Student: The target is a tail protein from unclassified Caudoviricetes.

Target sequence: MKPVPLPTPIKRTPGPEGEDRDVKEVTFREPKGGDLRGFETIAILRMDYNAHRTLIPRICPQVTANDIDAMDPKTLLALQTEVVGFFVE

Starting binder sequence: SEEELRRILRRAARLLVRIYYRLRGEPPGDDEEEVVAAIARARNRALDEGTFSNNGTYPLAERIIRRFERRRS

The predicted pose of the binder on its target:
Amino acid sequence: MKPVPLPTPIKRTPGPEGEDRDVKEVTFREPKGGDLRGFETIAILRMDYNAHRTLIPRICPQVTANDIDAMDPKTLLALQTEVVGFFVE
Amino acid sequence: SEEELRRILRRAARLLVRIYYRLRGEPPGDDEEEVVAAIARARNRALDEGTFSNNGTYPLAERIIRRFERRRS
Repeated sequence: MKPVPLPTPIKRTPGPEGEDRDVKEVTFREPKGGDLRGFETIAILRMDYNAHRTLIPRICPQVTANDIDAMDPKTLLALQTEVVGFFVE
Repeated sequence: SEEELRRILRRAARLLVRIYYRLRGEPPGDDEEEVVAAIARARNRALDEGTFSNNGTYPLAERIIRRFERRRS
């Protein structure tokens, strides 16, 4: 399990009592073979958008594909870099 | 912060250089840190200019690495 702080929080609707539910940090689990289906591993290493958009929600349920589509480039870069780190570090 | 972004960009650049050379079965050259810095600067500039391309990331790194390789030959 790897904690990843987000440079820009992912916005969420506040709770019924006004609780701040924005996601400021996510936790990645280590990818397993089943997580890698549907794309080529080389695409992950090359930072391919669709490969990362597919893989990230599988290893980080806090983040949806729609969250990725709305994410600022700096935050997305932080997430993608951590993902690649599992493969080469 | 900008300092945090620079750290992220430099780490990402180092991973791209390592990937490039690992795919070729070679170690990085003596200019590895200079190449890493150049890639990080180019990507930071793209973010600042609004021309950042996710799928253009590896091709950009590859072009920069090859430029440094040519200057050495």

All structures and effects here come from computational predictions, not measurements.

The binder's Glu4 only grazes the target's Pro7. Is complex formation favoured or disfavoured by Glu4Gln?

Tutor: Neither; predicted binding is about the same. Gln4 brushes the target's Pro5 and Pro7, which suggests that the negative charge matters little at this edge of the interface. The starting design remains the template, the design on which the next variant is built.

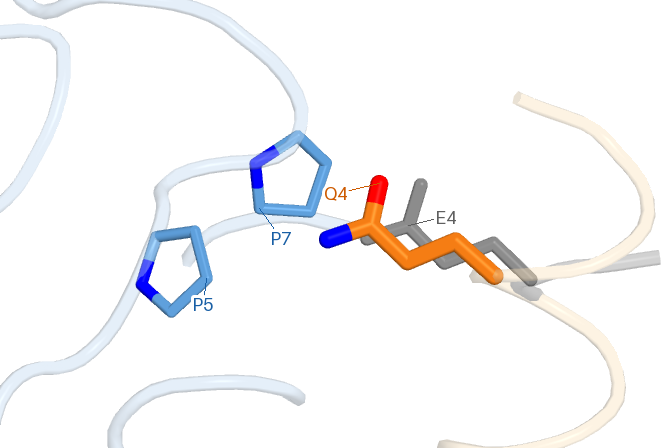
Glu4Gln beside target Pro5 and Pro7, with the old side chain in gray, the new one in orange and target residues in blue. Dashes in these pictures mark polar contacts in a single prediction; some don't hold up in repeat predictions, and the text doesn't count them.

Student: Leu47, in the binder's second helix, rests against the target's Pro73. After Leu47Met, does binding go down?

Tutor: No, it is predicted to stay level. Met47 keeps that contact and also reaches the target's Lys74. Either hydrophobic side chain seems able to cover the proline ring, and the template keeps leucine.

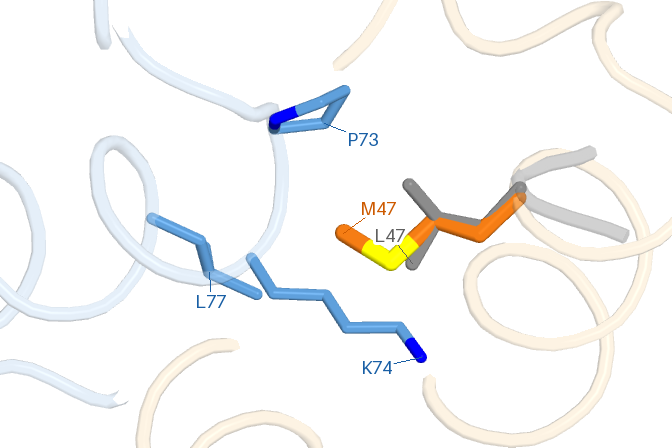
Leu47Met with target Pro73, Lys74 and Leu77.

Student: Ile19, in the binder's first helix, touches the target's Leu45. Does Ile19Leu leave affinity intact?

Tutor: No, predicted affinity drops. The variant cannot be placed reliably on the target, so there are no new contacts to explain it. Leucine has the same size as isoleucine but branches farther from the backbone, so shape may matter here.

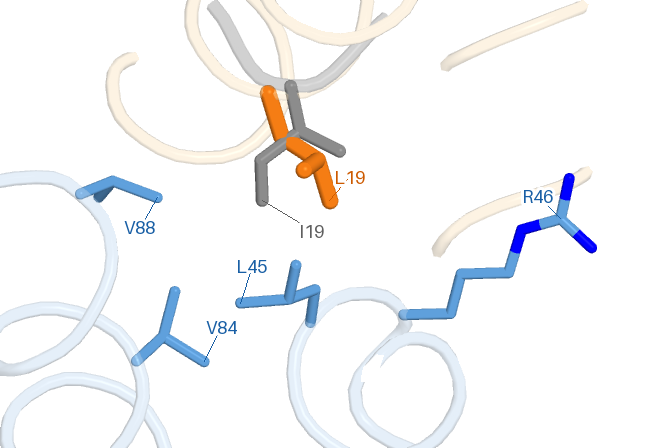
Ile19Leu with target Leu45, Arg46, Val84 and Val88.

Student: Arg11Met replaces a first-helix arginine that lies against the target's Thr81 and forms salt bridges with its Glu82 and Glu89, though near its positive Lys2. Would skipping this variant mean missing a better binder?

Tutor: No, predicted binding declines, and no dependable bound arrangement emerges. Methionine can mimic arginine's hydrocarbon stem but cannot pair with glutamates. Losing the salt bridges probably outweighs any relief from repulsion by the target's Lys2.

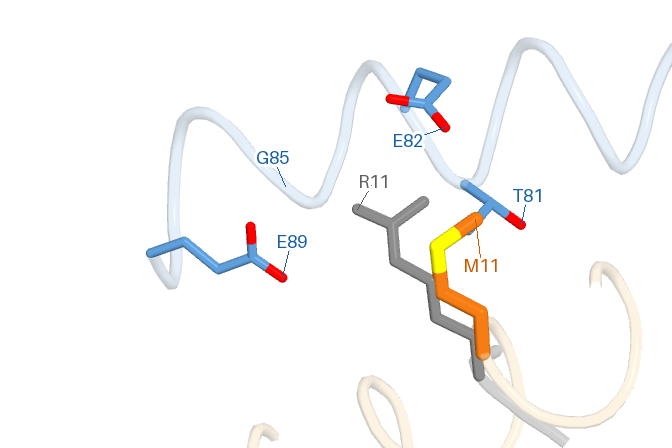
Arg11Met with target Thr81, Glu82 and Glu89.

Student: Asn55, in the loop before the binder's third helix, hydrogen-bonds to the backbone of the target's Tyr49. Does Asn55His hurt binding?

Tutor: No, it is predicted to help, and this variant becomes the template. His55 leans against Tyr49 in place of the hydrogen bond; its ring may offer the tyrosine a broader surface. Elsewhere, binder Ala12, Leu16 and Asn54 gain contacts with target Leu77, Met47 and Leu76, respectively, while binder Leu9 leaves target Leu77 and binder Leu15 leaves target Val88. Some of the benefit could come from that resettling.

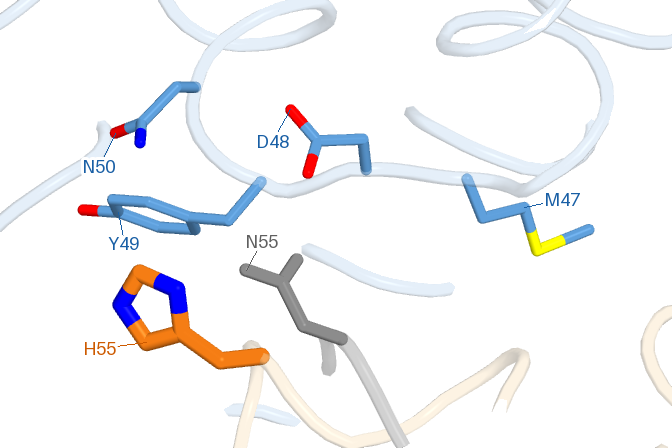
Asn55His with target Met47, Asp48, Tyr49 and Asn50.

Student: Next door, the binder's Asn54 now touches the target's Tyr49 and Leu76. Does Asn54Tyr improve binding?

Tutor: No, it makes predicted binding worse. Tyr54 keeps those partners, adds the target's Pro73 and hydrogen-bonds to the backbone of its Met71, while binder Leu15 meets target Thr81. These contacts do not explain the decline, and they show that touching more of the target need not help.

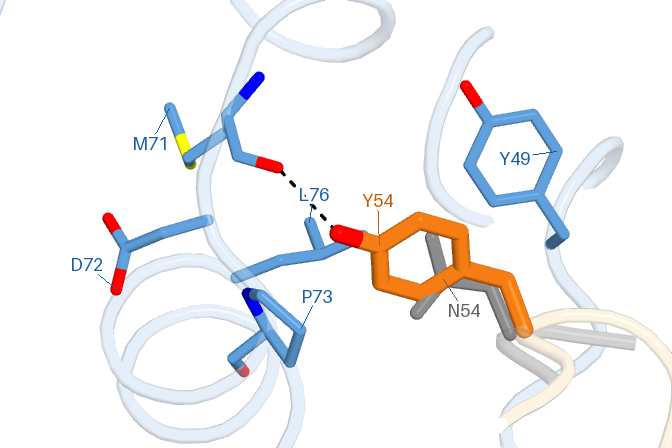
Asn54Tyr with target Tyr49, Met71, Pro73 and Leu76.

Student: In this template, the binder's Arg11 still lies on the target's Thr81, near its Lys2, and pairs with its Glu82. Does Arg11Tyr favour or disfavour complex formation?

Tutor: It strongly disfavours it in the prediction, leaving the binder's placement uncertain. As with methionine, the positive charge is gone, and a rigid ring may also fit poorly where a flexible chain lies across the threonine.

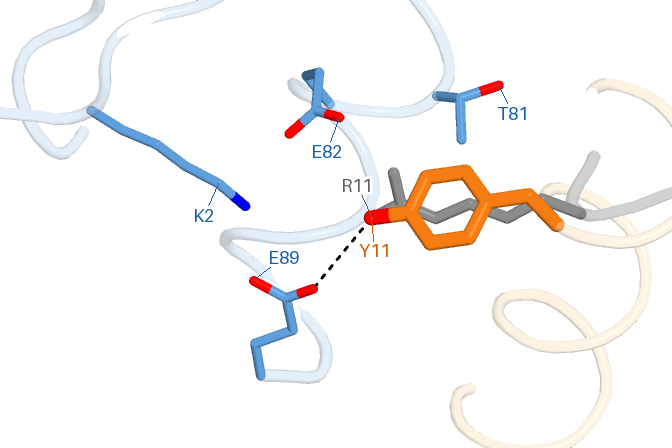
Arg11Tyr with target Lys2, Thr81, Glu82 and Glu89.

Student: Leu16, in the binder's first helix, contacts the target's Met47. Does binding go down after Leu16Ala?

Tutor: Yes, predicted binding falls steeply, with no trustworthy complex to inspect. Alanine is probably too short to reach the methionine, leaving a gap in the hydrophobic packing.

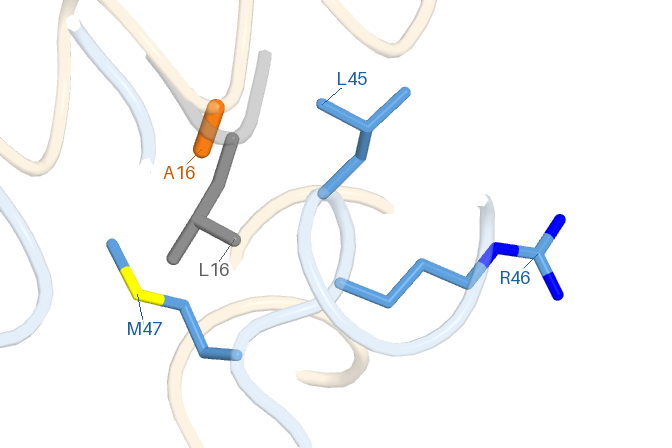
Leu16Ala with target Leu45, Arg46 and Met47.

Student: Tyr58, in the binder's third helix, lies against the target's Arg46. Is affinity intact with Tyr58Gln?

Tutor: No, expected affinity drops sharply, and the bound geometry is unresolved. An aromatic ring gives an arginine a flat face to rest on, which the smaller, polar glutamine probably cannot replace.

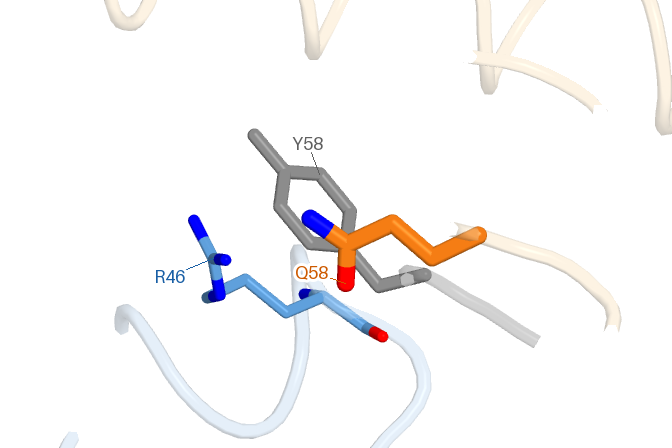
Tyr58Gln with target Arg46.

Student: Leu23, in the binder's first helix, meets the target's Ile42. Would leaving Leu23Phe off the panel mean missing a better binder?

Tutor: No, modelled binding declines. Phe23 touches both Ile42 and Leu45 of the target, so the contacts alone give no reason. Perhaps the broad, stiff ring fits these branched side chains less comfortably than leucine does.

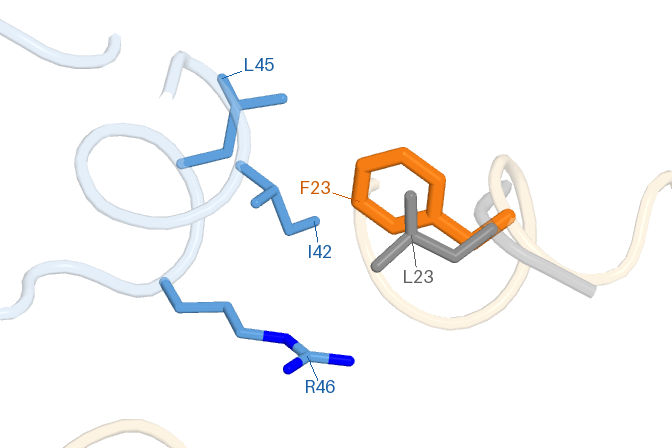
Leu23Phe with target Ile42, Leu45 and Arg46.

Student: The binder's loop residue Phe52 sits on the target's Pro73. Does Phe52Val hurt binding?

Tutor: Yes, it badly hurts predicted binding, and the variant has no reliable docked position. Aromatic faces often pair well with proline rings. Valine is hydrophobic too, but it likely lacks the reach and flat surface needed here.

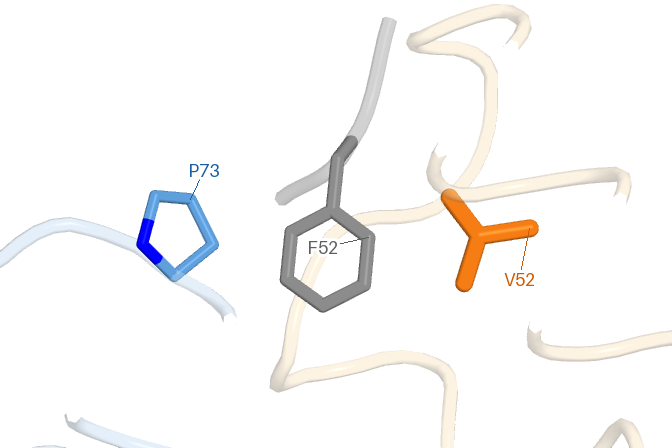
Phe52Val with target Pro73.

Student: The binder's His55 rests against the target's Tyr49. Does His55Ser improve binding?

Tutor: No, computed binding is far worse, and the structure is too uncertain to read contacts from. Serine may be too short either to cover the tyrosine as histidine does or to reach its backbone as asparagine does.

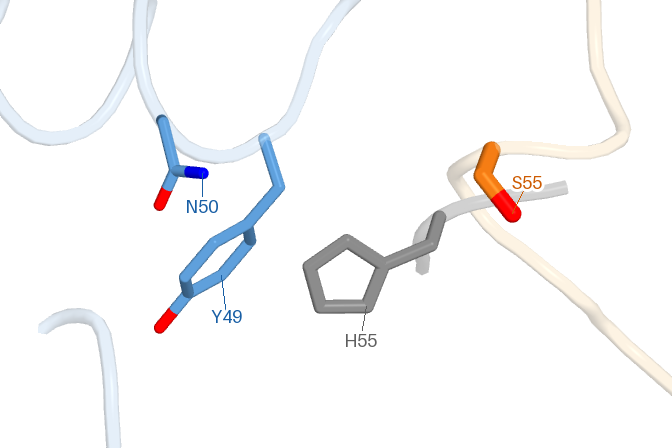
His55Ser with target Tyr49 and Asn50.

Student: The binder's Ile19 still touches the target's Leu45. With His55 in the template, is complex formation favoured or disfavoured by Ile19Leu?

Tutor: Strongly disfavoured, according to the prediction, and again without a dependable placement. A loss in both backgrounds supports the idea that leucine's shape suits this spot poorly.

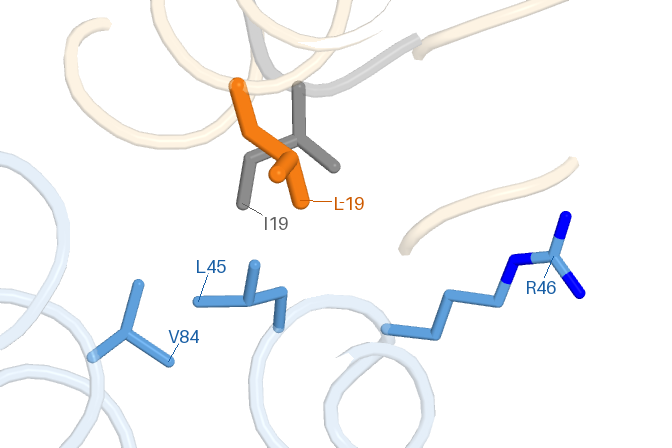
Ile19Leu with target Leu45, Arg46 and Val84.

Student: Ile19Val shortens that same side chain facing the target's Leu45. Does binding go down?

Tutor: No, predicted binding rises greatly, and this variant becomes the template. Val19 keeps the Leu45 contact. Binder Ala12 and Leu15 now reach target Thr81, and binder Arg22 hydrogen-bonds to the backbone of target Phe87. Valine branches next to the backbone, like isoleucine and unlike leucine, but is a carbon smaller, which may let the first helix settle closer.

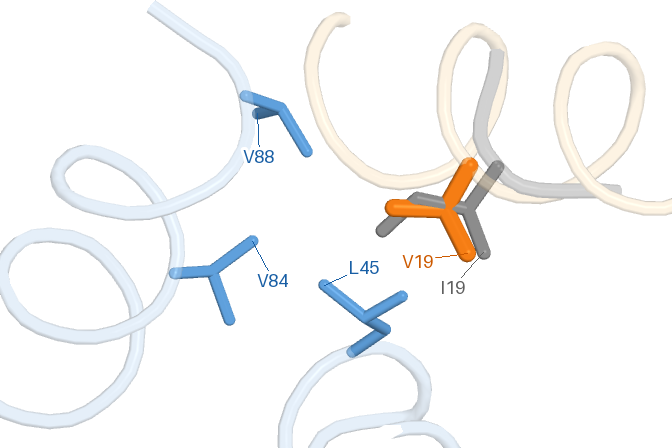
Ile19Val with target Leu45, Val84 and Val88.

Student: Earlier in that helix, the binder's Ile8 nestles against the target's Leu77 and Ala78. Does Ile8Tyr leave affinity intact?

Tutor: No, predicted affinity drops a long way. Tyr8 keeps Ala78 but loses Leu77. Although binder Leu47 gains target Lys74, binder Arg22 loses its bond to target Phe87, and binder Asn54 loses its packing and backbone hydrogen bond with target Pro73. Such scattered changes suggest that the bulky ring shifts how the whole binder sits.

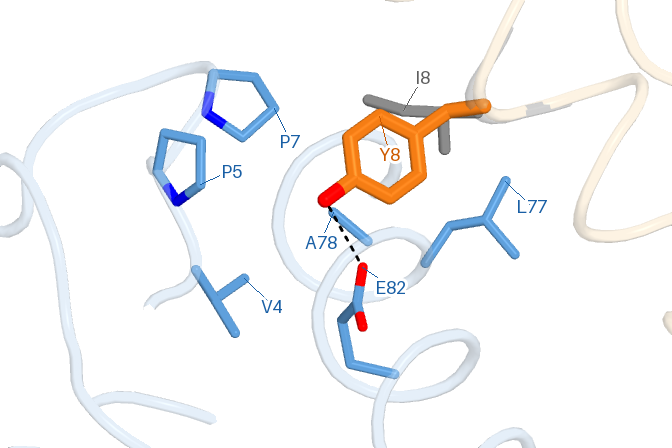
Ile8Tyr with target Pro7, Leu77 and Ala78.

Student: The template's Arg22 bonds to the backbone of target Phe87, and its Leu23 touches target Ile42. Would passing over Arg22Gly/Leu23Pro mean missing a better binder?

Tutor: No, predicted binding declines severely, and no credible complex emerges. Glycine removes the hydrogen-bonding side chain, and both glycine and proline tend to destabilize helices, so this end of the first helix may fray. The effects of the two substitutions cannot be separated.

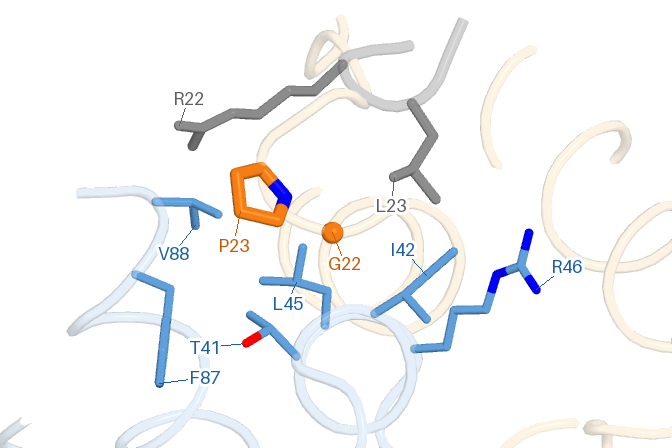
Arg22Gly/Leu23Pro laid onto the template's pose, with target Ile42, Leu45, Phe87 and Val88.

Student: Binder Ala12 touches target Leu77 and Thr81, while binder His55 lies on target Tyr49. Does Ala12His/His55Met hurt binding?

Tutor: Yes, modelled binding suffers greatly, and the new contacts cannot be assigned with confidence. Histidine may crowd the space that alanine fits, and methionine has no ring to set against the tyrosine. Either substitution, or both, could be responsible.

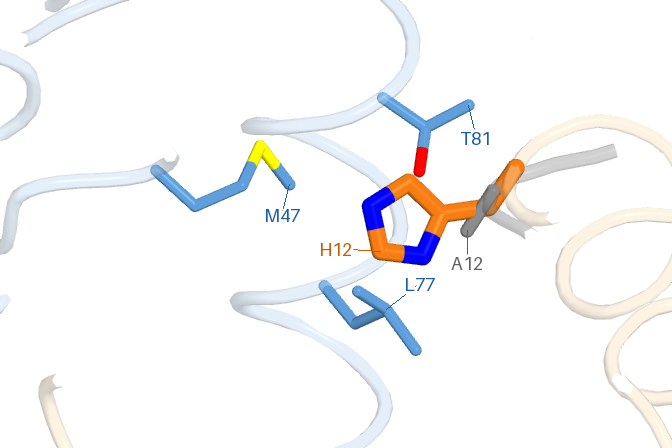
Ala12His with target Met47, Leu77 and Thr81.

Student: The template's Asn54 touches the target's Pro73 and Leu76, and hydrogen-bonds to its Gln80 and the Pro73 backbone. Does Asn54Ser improve binding?

Tutor: No, it makes predicted binding worse. Ser54 only skims the target's Met47, Tyr49 and Leu76, and is probably too short to keep the hydrogen bonds. Since the larger tyrosine also loses ground, asparagine's intermediate size and amide group seem to suit this position.

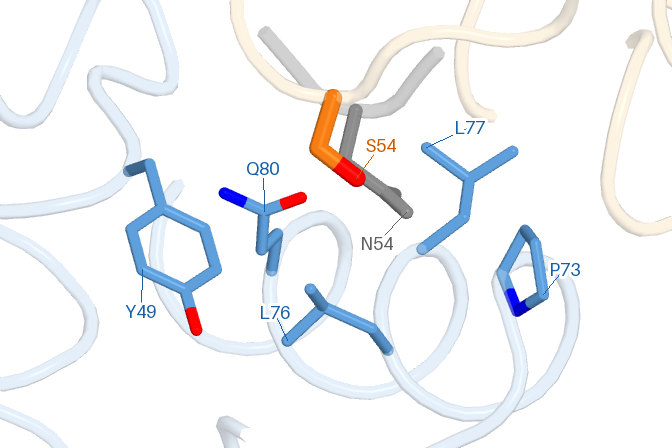
Asn54Ser with target Tyr49, Pro73, Leu76 and Gln80.

Student: Arg7, in the binder's first helix, makes no lasting target contact, while binder Phe52 now touches target Pro73 and Leu77. Is complex formation favoured or disfavoured by Arg7Glu/Phe52Trp?

Tutor: Strongly favoured in the prediction, so both substitutions join the template. Glu7 also lacks a steady partner, and Trp52 keeps Pro73 and Leu77. Binder Glu4 and Ile8 now pack against target Pro7, and Ile8 also meets target Lys74. Binder Ala12 loses target Thr81, and binder Asn54 loses its packing and hydrogen bond with target Pro73. The larger ring may cover its patch more fully, while Glu7 may ease repulsion within an arginine-rich helix, but neither can be credited alone.

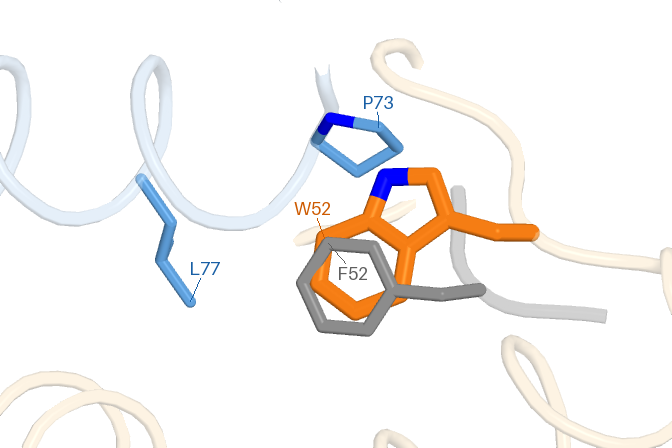
Phe52Trp with target Pro73 and Leu77.

Student: Which design is best overall?

Tutor: The one carrying Arg7Glu/Ile19Val/Phe52Trp/Asn55His. It is predicted to bind far better than the starting design, and its interface is modelled with confidence.

Its sequence: SEEELREILRRAARLLVRVYYRLRGEPPGDDEEEVVAAIARARNRALDEGTWSNHGTYPLAERIIRRFERRRS

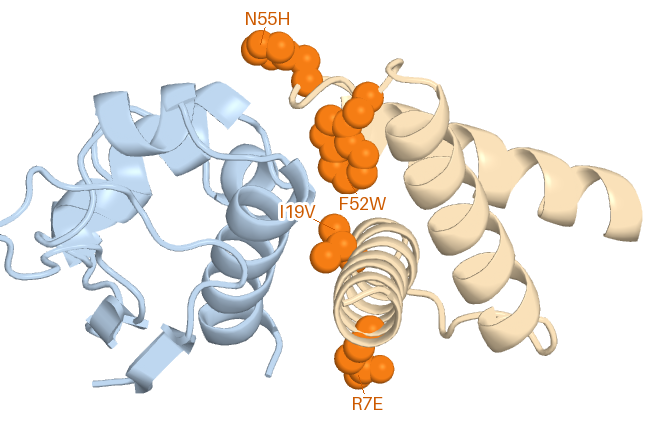
The whole final complex, with the target in pale blue, the binder in pale orange and side chains that differ from the start as orange spheres.

Student: What does this target want from a binder?

Tutor: The predictions favour a closely fitted, mostly aliphatic first helix. Binder Ile8 and Ala12 meet target Leu77, while binder Leu16, Val19 and Leu23 meet target Met47, Leu45 and Ile42, respectively. Position 19 does best with a small side chain branched next to the backbone. Alongside these, the binder's Arg11 supplies a positive charge for the target's Glu82 and Glu89.

Beyond that helix, the predictions favour rings: binder Trp52 on target Pro73 and Leu77, binder His55 on target Tyr49, and binder Tyr58 on target Arg46, with a medium-sized asparagine at binder position 54. Tryptophan's advantage is seen only together with Glu7.

Binder positions 4 and 47 tolerate the conservative substitutions tried. The predictions argue against larger aromatic residues at 8, 23 or 54, leucine at 19, uncharged replacements at 11, smaller side chains at 16, 52, 54, 55 or 58, and the glycine and proline pair at 22 and 23.